# Designing a nanobody against an antibiotic biosynthesis monooxygenase

Target, an antibiotic biosynthesis monooxygenase from Planctomycetota: MKKKEAKNVITGFTHYTTKPGTGETFLFHCQAFMKQTRTESGCIHFELFQSHTCSTCFIIYHKWESAKVWEEHLNMKYTAEFINAINHIVDKVELIEASETPDTFV

Starting nanobody, numbered sequentially along the chain: QVQLVESVGGLVQPGDSLRLSCAASGPLFALLNYAWFRQVPGKEREFVSHISVVGRTKYADSVEGRFTISRDSAKRTVYLQMNTLAPEDTAAYYCAAGPNAVFASLSSEGYFSWGQGTLVTVSS

The predicted pose of the binder on its target:
Amino acid sequence: MKKKEAKNVITGFTHYTTKPGTGETFLFHCQAFMKQTRTESGCIHFELFQSHTCSTCFIIYHKWESAKVWEEHLNMKYTAEFINAINHIVDKVELIEASETPDTFV
Amino acid sequence: QVQLVESVGGLVQPGDSLRLSCAASGPLFALLNYAWFRQVPGKEREFVSHISVVGRTKYADSVEGRFTISRDSAKRTVYLQMNTLAPEDTAAYYCAAGPNAVFASLSSEGYFSWGQGTLVTVSS
């Protein structure tokens, strides 16, 4: 199996912390956003996680075939609608871009 | 909401360089596209430069090759490096932020947050 070049694939973890009492509102906006995003060509992963110990703490794990594909996603109308919808309920957002580490035992 | 604060501009001579910075506060920095616009009194605000979340850049024809936009996620800051400045670059410069949806990234309509502007004067 050929190793995929890490710099072409975009992997990100976007951490959200929302205001108290807004967790369900955030989840509601995420459901439509995830459904639309998962239909995009070149979307490898798009998964939402909620912390068990912090009901207003969330992670979206997202993976794209290329930076171009990710930029196309960011330019979708529904992406802008999602950002606008969550703008006033989010206290913190942190995007962590990462690459898989080499497997030295394969 | 994202708040944007531009650095102090300045008075410079033709051919000089100047670097503007735009400090972004608020939770959405990592998810937004950023741009610089400028405005001469009596004229419409015009696009200068854009940088996307993924780091892709665009420039107005009048500044391409002379100006460089960049972003630093660790400092939550967007920069405009302006080289080879000329009197026609004299304007109020504005930093802008937005999701850059399906509408053109070159239009002010793609941005929902704006700095108060900073004056750059290039003497003749």
């Amino acid at each position: 199996m050929k190793k995929k070049e890490a710099k072409n694939v975009i992997t990100g973890f976007t951490h959200y912390t929302t205001k108290p009492g807004t967790g369900e509102t955030f989840l509601f906006h995420c459901q439509a956003f995830m459904k639309q995003t998962r239909t995009e060509s070149g979307c490898i992963h798009f998964e939402l996680f909620q912390s068990h110990t912090c009901s207003t703490c969330f992670i979206i794990y997202h993976k794209w075939e290329s930076a171009k594909v990710w930029e196309e996603h960011l330019n979708m109308k529904y992406t802008a609608e999602f950002i606008n919808a969550i703008n006033h309920i989010v206290d913190k957002v942190e995007l962590i871009e990462a690459s898989e580490t080499p497997d030295t035992f394969v | 909401q994202v708040q944007l604060v531009e650095s102090v501009g300045g008075l410079v001579q033709p051919g000089d360089s100047l670097r503007l910075s735009c400090a972004a506060s608020g939770p959405l920095f990592a998810l937004l596209n950023y741009a610089w616009f400028r405005q001469v009194p009596g004229k419409e605000r015009e696009f200068v430069s854009h940088i996307s979340v993924v780091g892709r850049t665009k420039y107005a024809d009048s500044v391409e090759g002379r100006f460089t936009i960049s972003r630093d996620s660790a400092k939550r800051t967007v920069y405009l490096q302006m080289n080879t400045l000329a009197p026609e670059d004299t304007a109020a410069y504005y930093c802008a932020a937005g999701p850059n949806a399906v509408f053109a990234s070159l239009s002010s309509e793609g941005y929902f947050s704006w700095g108060q502007g900073t004056l750059v004067t290039v003497s003749s």

Every structure and outcome here is a computed prediction, not a measurement.

## 1. Binder positions 54 and 101

Problem: What happens with methionine in place of Val54 (CDR2) and histidine in place of Ala101 (CDR3)?

Solution: Predicted binding is essentially unchanged. Neither version docks convincingly, so there are no contacts to compare. The starting sequence remains the working design.

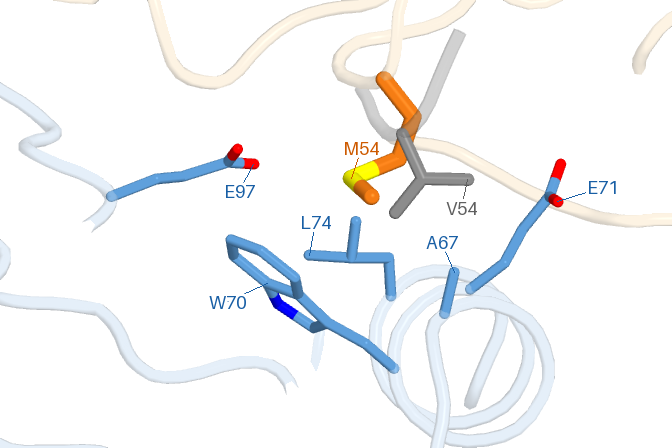
Methionine in place of Val54 near target Trp70 and Glu71, with the old side chain gray, the new one orange and target residues blue. Only one of the repeated predictions is pictured each time, with dashes for its possible hydrogen bonds; the text follows the consensus of the predictions, so the two can differ.

## 2. Binder positions 28 and 54

Problem: How does the nanobody fare with isoleucine in place of both Leu28 (CDR1) and Val54?

Solution: A predicted gain, and both swaps are kept. A credible pose appears, with Ile28 against target Asn87 and Ile54 against target Trp70 and Glu71. Branched, nonpolar side chains plausibly suit these helical surfaces, though neither swap can take sole credit.

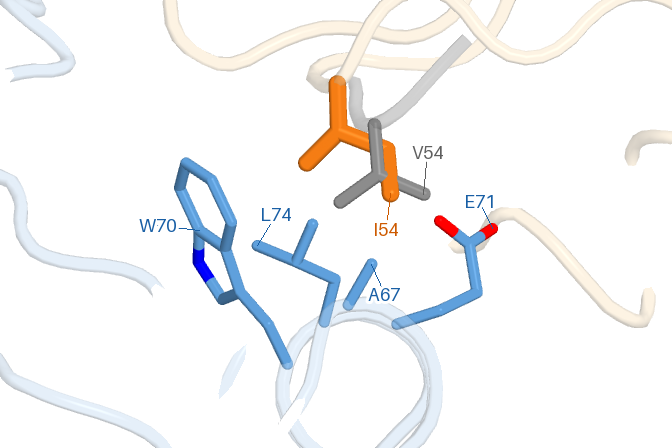
Isoleucine in place of Val54, with target Ala67, Trp70, Glu71 and Leu74.

## 3. Binder positions 27, 31 and 99

Problem: What follows from asparagine in place of Pro27, valine in place of Leu31 and alanine in place of Pro99?

Solution: A large predicted loss, with no reliable pose. In the working design, Pro27 touches target Val90 and Asp91 and forms a backbone hydrogen bond with Val93. Leu31 rests on target Ile83 and Val93, and Pro99 on Ala80 and Ile83. The swaps probably erode this largely nonpolar packing.

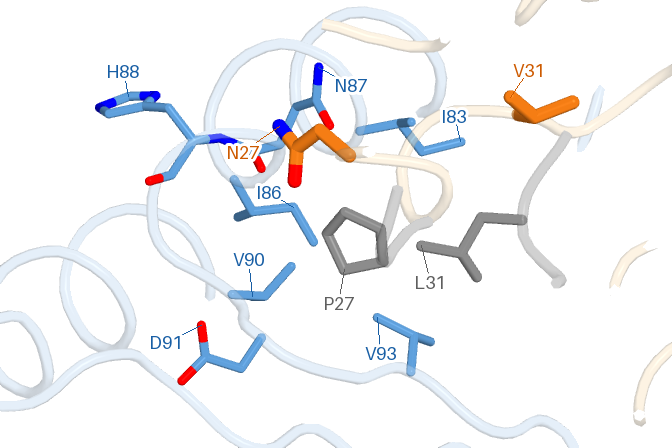
Asparagine in place of Pro27 and valine in place of Leu31, overlaid on the earlier pose by target Ile83, Val90 and Val93.

## 4. Binder positions 31, 99, 101 and 102

Problem: What about methionine in place of Leu31, serine in place of Pro99, leucine in place of Ala101 and aspartate in place of Val102?

Solution: This mutant is predicted to weaken binding. Its placement becomes uncertain, casting doubt on the packing around target Ile83 and the backbone hydrogen bonds from binder Ala101 and Val102 to target Asn75. No single culprit emerges.

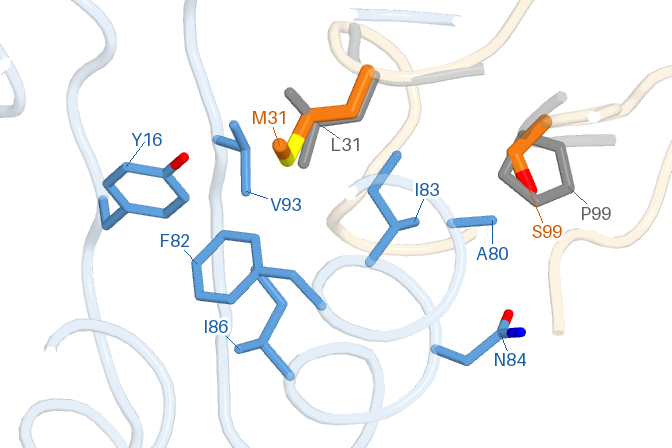
Methionine in place of Leu31 and serine in place of Pro99, near target Ala80, Ile83 and Val93.

## 5. Binder position 56

Problem: What does threonine in place of Arg56, in CDR2, do?

Solution: It is predicted to strengthen binding and joins the working design. Arginine only grazes target Glu71, whereas threonine hydrogen-bonds to it, as binder Ser52 now does too. A short hydroxyl-bearing side chain seems to meet this carboxylate better than a long, flexible one.

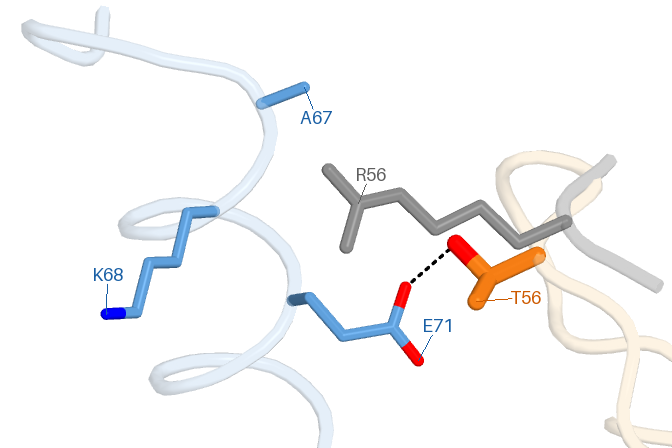
Threonine in place of Arg56, with target Ala67, Lys68 and Glu71.

## 6. Binder position 31

Problem: How does phenylalanine in place of Leu31 fare?

Solution: The predicted loss is large. Leucine nestles against target Ile83 and Val93, but with phenylalanine no dependable pose remains. Both are hydrophobic, so the rigid ring's size or shape is the likely problem.

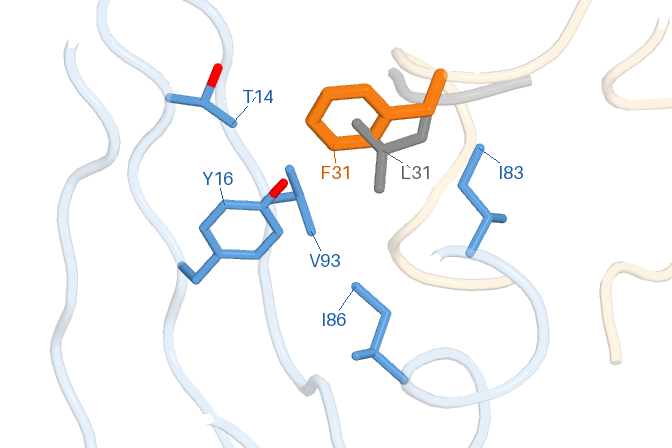
Phenylalanine in place of Leu31, near target Tyr16, Ile83 and Val93.

## 7. Binder positions 100 and 112

Problem: What comes of arginine in place of Asn100 and aspartate in place of Phe112, both in CDR3?

Solution: The pair brings a predicted gain and is kept. Asn100 touches only target Ala80, while arginine also lies along Asn75, Met76 and Lys77 and hydrogen-bonds to the Asn75 backbone. Asp112 gives up phenylalanine's faint contact with target Asn84 and Asn87. Arginine's reach may help, but its effect is not isolated.

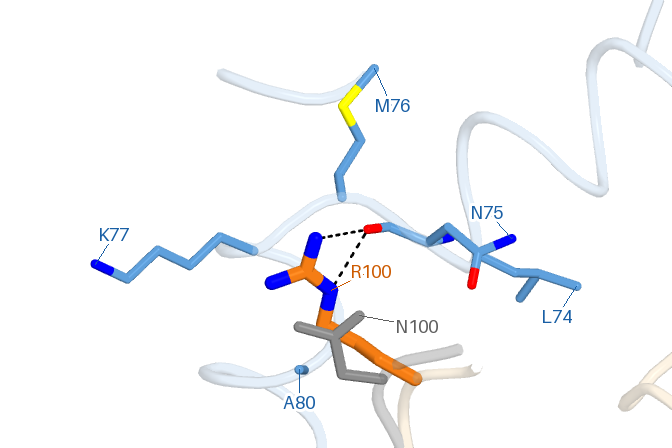
Arginine in place of Asn100, with target Asn75, Met76, Lys77 and Ala80.

## 8. Binder positions 28, 30, 53 and 99

Problem: Where do serine in place of Ile28, lysine in place of Ala30, isoleucine in place of Val53 and valine in place of Pro99 lead?

Solution: To a large predicted loss, with no trustworthy pose. The original residues pack on target Asn87, Val93 and Glu94, Leu74, and Ala80 and Ile83, respectively. Polar side chains at 28 and 30 may spoil that packing, though any swap could contribute.

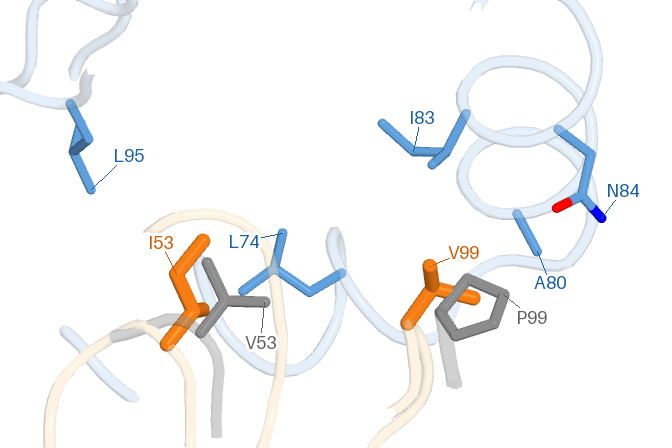
Valine in place of Pro99 and isoleucine in place of Val53, near target Leu74, Ala80 and Ile83.

## 9. Binder positions 30, 34, 99 and 102

Problem: What results from valine in place of Ala30, phenylalanine in place of Tyr34, valine in place of Pro99 and glycine in place of Val102?

Solution: A predicted gain makes this the working design. Val30 keeps alanine's contacts with target Val93 and Glu94 and adds Leu95, plausibly covering more of the strand. Val99 takes over proline's packing on target Ala80 and Ile83, so it is tolerated here. Gly102 brushes target Asn75, where valine no longer holds a steady contact, and position 34 stays clear of the target.

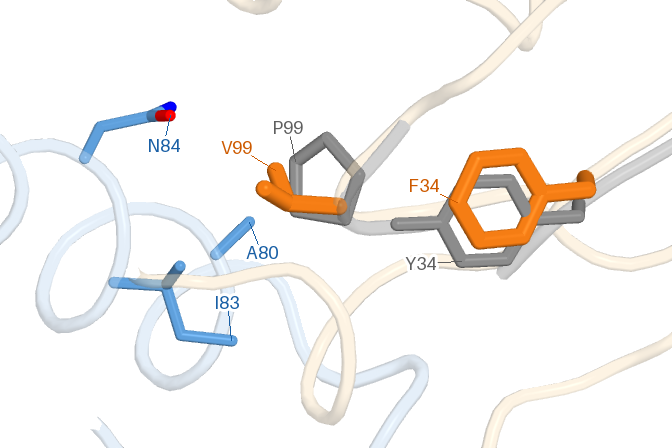
Valine in place of Pro99 and phenylalanine in place of Tyr34, with target Ala80, Ile83 and Asn84.

## 10. Binder position 100

Problem: What changes with tyrosine in place of Arg100?

Solution: Predicted binding holds about level, and arginine stays. Tyrosine packs on target Asn75 and Ala80, giving up the hydrogen bond to the Asn75 backbone and contact with Met76 and Lys77. Neither that bond nor the positive charge appears essential.

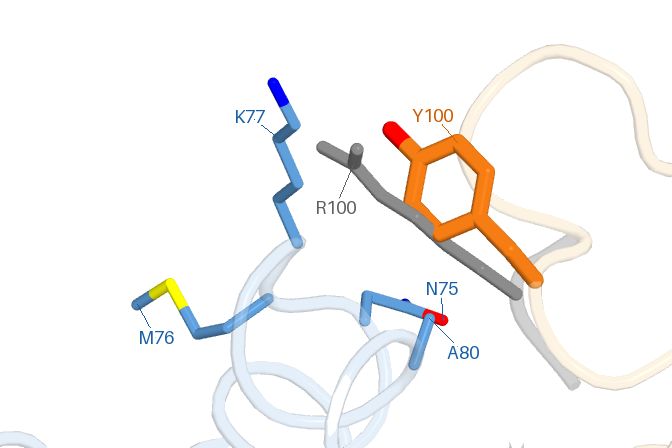
Tyrosine in place of Arg100, with target Asn75, Met76, Lys77 and Ala80.

## 11. Binder positions 30, 56, 98 and 99

Problem: What about alanine in place of Val30, arginine in place of Thr56, serine in place of Gly98 and proline in place of Val99?

Solution: The outcome is a predicted loss. Ala30 no longer reaches target Leu95. Arg56 forms a salt bridge with target Glu71, but binder Ser52 loses its hydrogen bond to Glu71, Ile54 its packing on Ala67, and Arg100 its bond to Asn75. Contacts at 98 and 99 are unchanged. The salt bridge apparently cannot offset the losses.

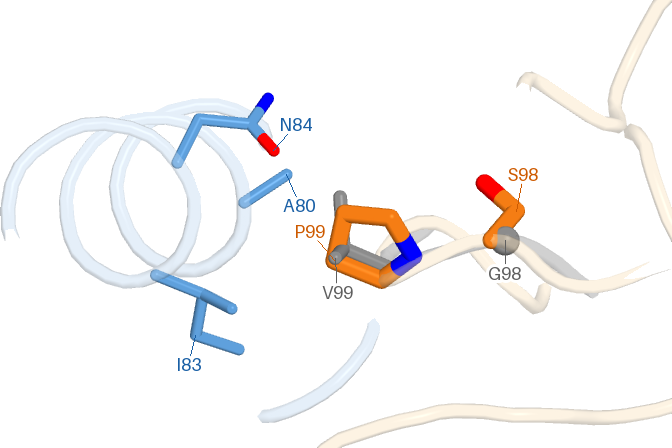
Proline in place of Val99 and serine in place of Gly98, with target Ala80, Ile83 and Asn84.

## 12. Binder positions 28 and 30

Problem: What is the effect of serine in place of Ile28 with isoleucine in place of Val30?

Solution: They are predicted to weaken binding greatly. The pose that sets Ile28 on target Asn87 and Val30 along Val93 to Leu95 is no longer credible. Serine at 28, shared with mutant 8, is a suspect, but crowding by Ile30 remains possible.

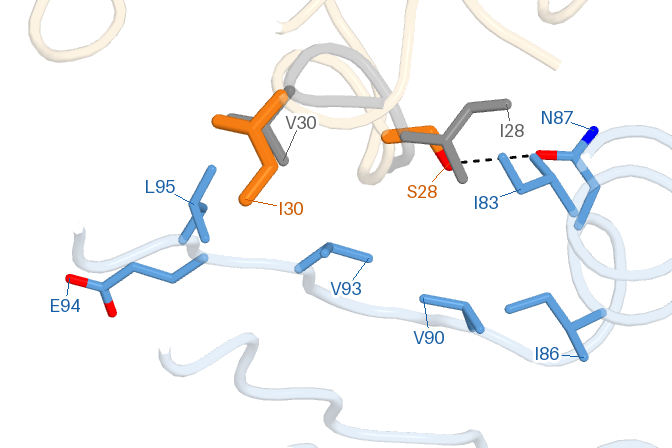
Isoleucine in place of Val30 and serine in place of Ile28, near target Asn87, Val93 and Leu95.

## 13. Binder positions 52, 104 and 106

Problem: How does the design respond to glycine in place of Ser52, glycine in place of Ala104 and arginine in place of Leu106?

Solution: With a predicted gain, so all three are kept. Gly52 drops serine's hydrogen bond to target Glu71, and positions 104 and 106 have no lasting contact before or after. Binder Gly102 gains a backbone-to-backbone bond with target Asn75, while Arg100 loses its bond there and its contact with Lys77. CDR3 may settle differently, but the contacts do not clearly explain the gain.

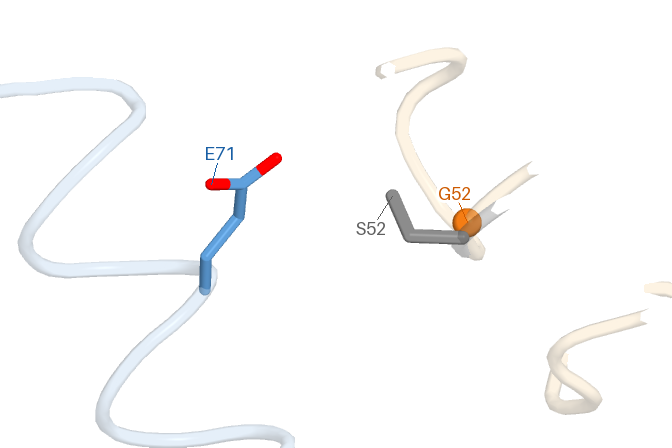
Glycine in place of Ser52, with target Glu71.

## 14. Binder positions 27, 31 and 100

Problem: What happens with isoleucine in place of Pro27, alanine in place of Leu31 and glycine in place of Arg100?

Solution: A large predicted loss follows, and docking becomes unreliable. Alanine probably cannot fill leucine's space against target Ile83 and Val93, and glycine has no side chain to lay on target Asn75. Proline's hold near target Val90 is altered too, so blame cannot be assigned.

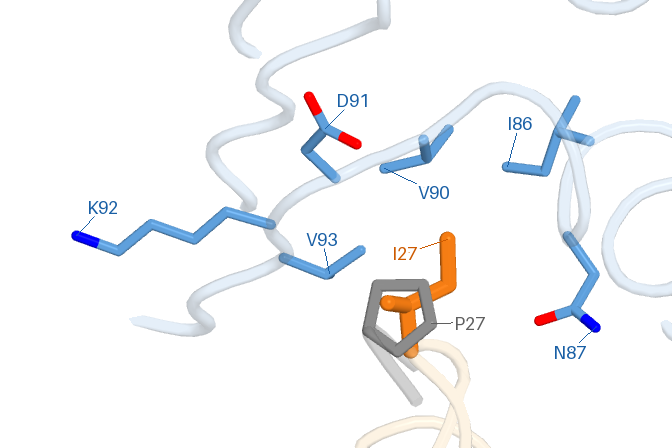
Isoleucine in place of Pro27, near target Val90, Asp91 and Val93.

## 15. Binder positions 28, 56, 103 and 110

Problem: What follows from leucine in place of Ile28, arginine in place of Thr56, serine in place of Phe103 and isoleucine in place of Gly110?

Solution: Together they give a predicted loss. Leu28 adds target Val90 to its Asn87 contact, and Arg56 again salt-bridges target Glu71. Ser103 loses a faint touch on target Asn75, and position 110 stays out of contact. Binder Leu31 and Arg100 gain packing on target Tyr16 and Ala80, respectively, but the backbone-to-backbone bonds from Pro27 to target Val93 and Gly102 to target Asn75 vanish, which may matter more.

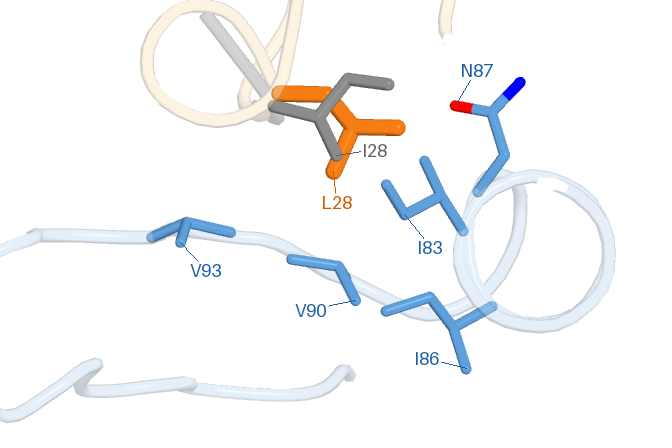
Leucine in place of Ile28, with target Asn87, Val90 and Val93.

## 16. Binder positions 28 and 101

Problem: What do phenylalanine in place of Ile28 and glycine in place of Ala101 do?

Solution: They produce a large predicted loss. Phe28 spreads beyond target Asn87 to Ile83, Ile86, Val90 and Val93, binder Pro27 picks up target Lys92, and Gly101 retains the backbone bond to target Asn75. These contacts leave the loss unexplained: touching more of the target need not mean fitting it better.

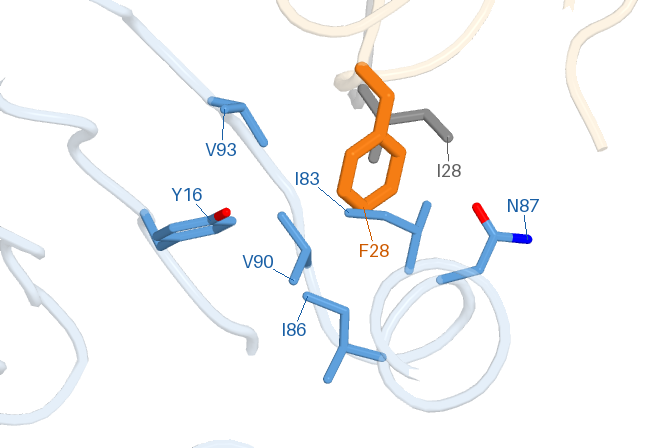
Phenylalanine in place of Ile28, with target Ile83, Ile86, Asn87, Val90 and Val93.

## 17. Binder position 27

Problem: What does isoleucine in place of Pro27 do on its own?

Solution: It is predicted to weaken binding. Isoleucine keeps the packing on target Val90 and Asp91 and adds Lys92, but the backbone hydrogen bond with Val93 disappears. Proline's ring probably holds CDR1 in the shape that bond needs.

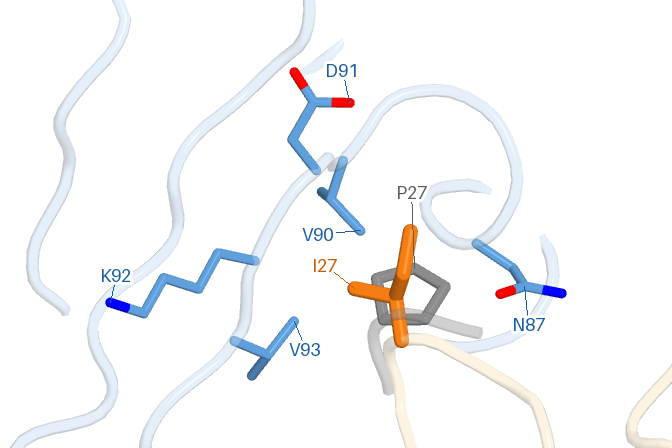
Isoleucine in place of Pro27, with target Val90, Asp91, Lys92 and Val93.

## What this target wants

The best design is mutant 13, a large predicted gain over the start, with a confidently modelled interface: QVQLVESVGGLVQPGDSLRLSCAASGPIFVLLNFAWFRQVPGKEREFVSHIGVIGTTKYADSVEGRFTISRDSAKRTVYLQMNTLAPEDTAAYYCAAGVRAGFGSRSSEGYDSWGQGTLVTVSS

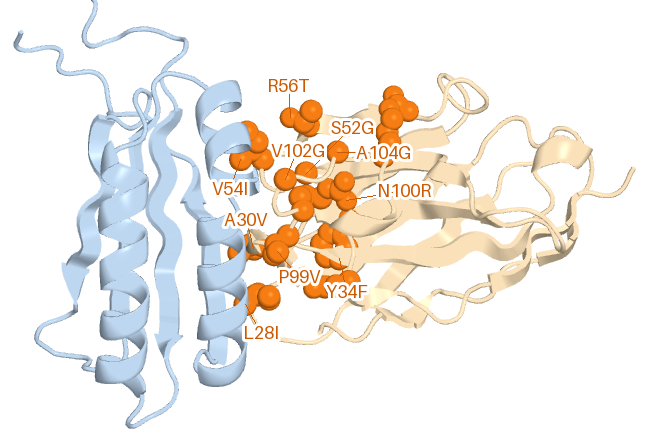
The final complex, target pale blue and binder pale orange, with side chains that differ from the start as orange spheres.

In CDR1, the predictions favor proline at 27, backbone-bonded to target Val93, and moderately sized aliphatic residues: Ile28 on target Asn87, Val30 along Val93 to Leu95, and Leu31 on Ile83 and Val93.

In CDR2, they favor nonpolar Val53 and Ile54 against the target helix bearing Trp70 and Leu74, with threonine's hydroxyl at 56 meeting target Glu71.

In CDR3, they favor compact, nonpolar Val99 on target Ala80 and Ile83, and arginine or tyrosine at 100. Small Ala101 and Gly102 offer their backbones to target Asn75.

The predictions argue against phenylalanine at 31, isoleucine at 27 and arginine at 56. Serine or phenylalanine at 28 is also suspect, though tested only alongside other swaps. Extra packing or a salt bridge appears a poor trade for the backbone hydrogen bonds to target Val93 and Asn75.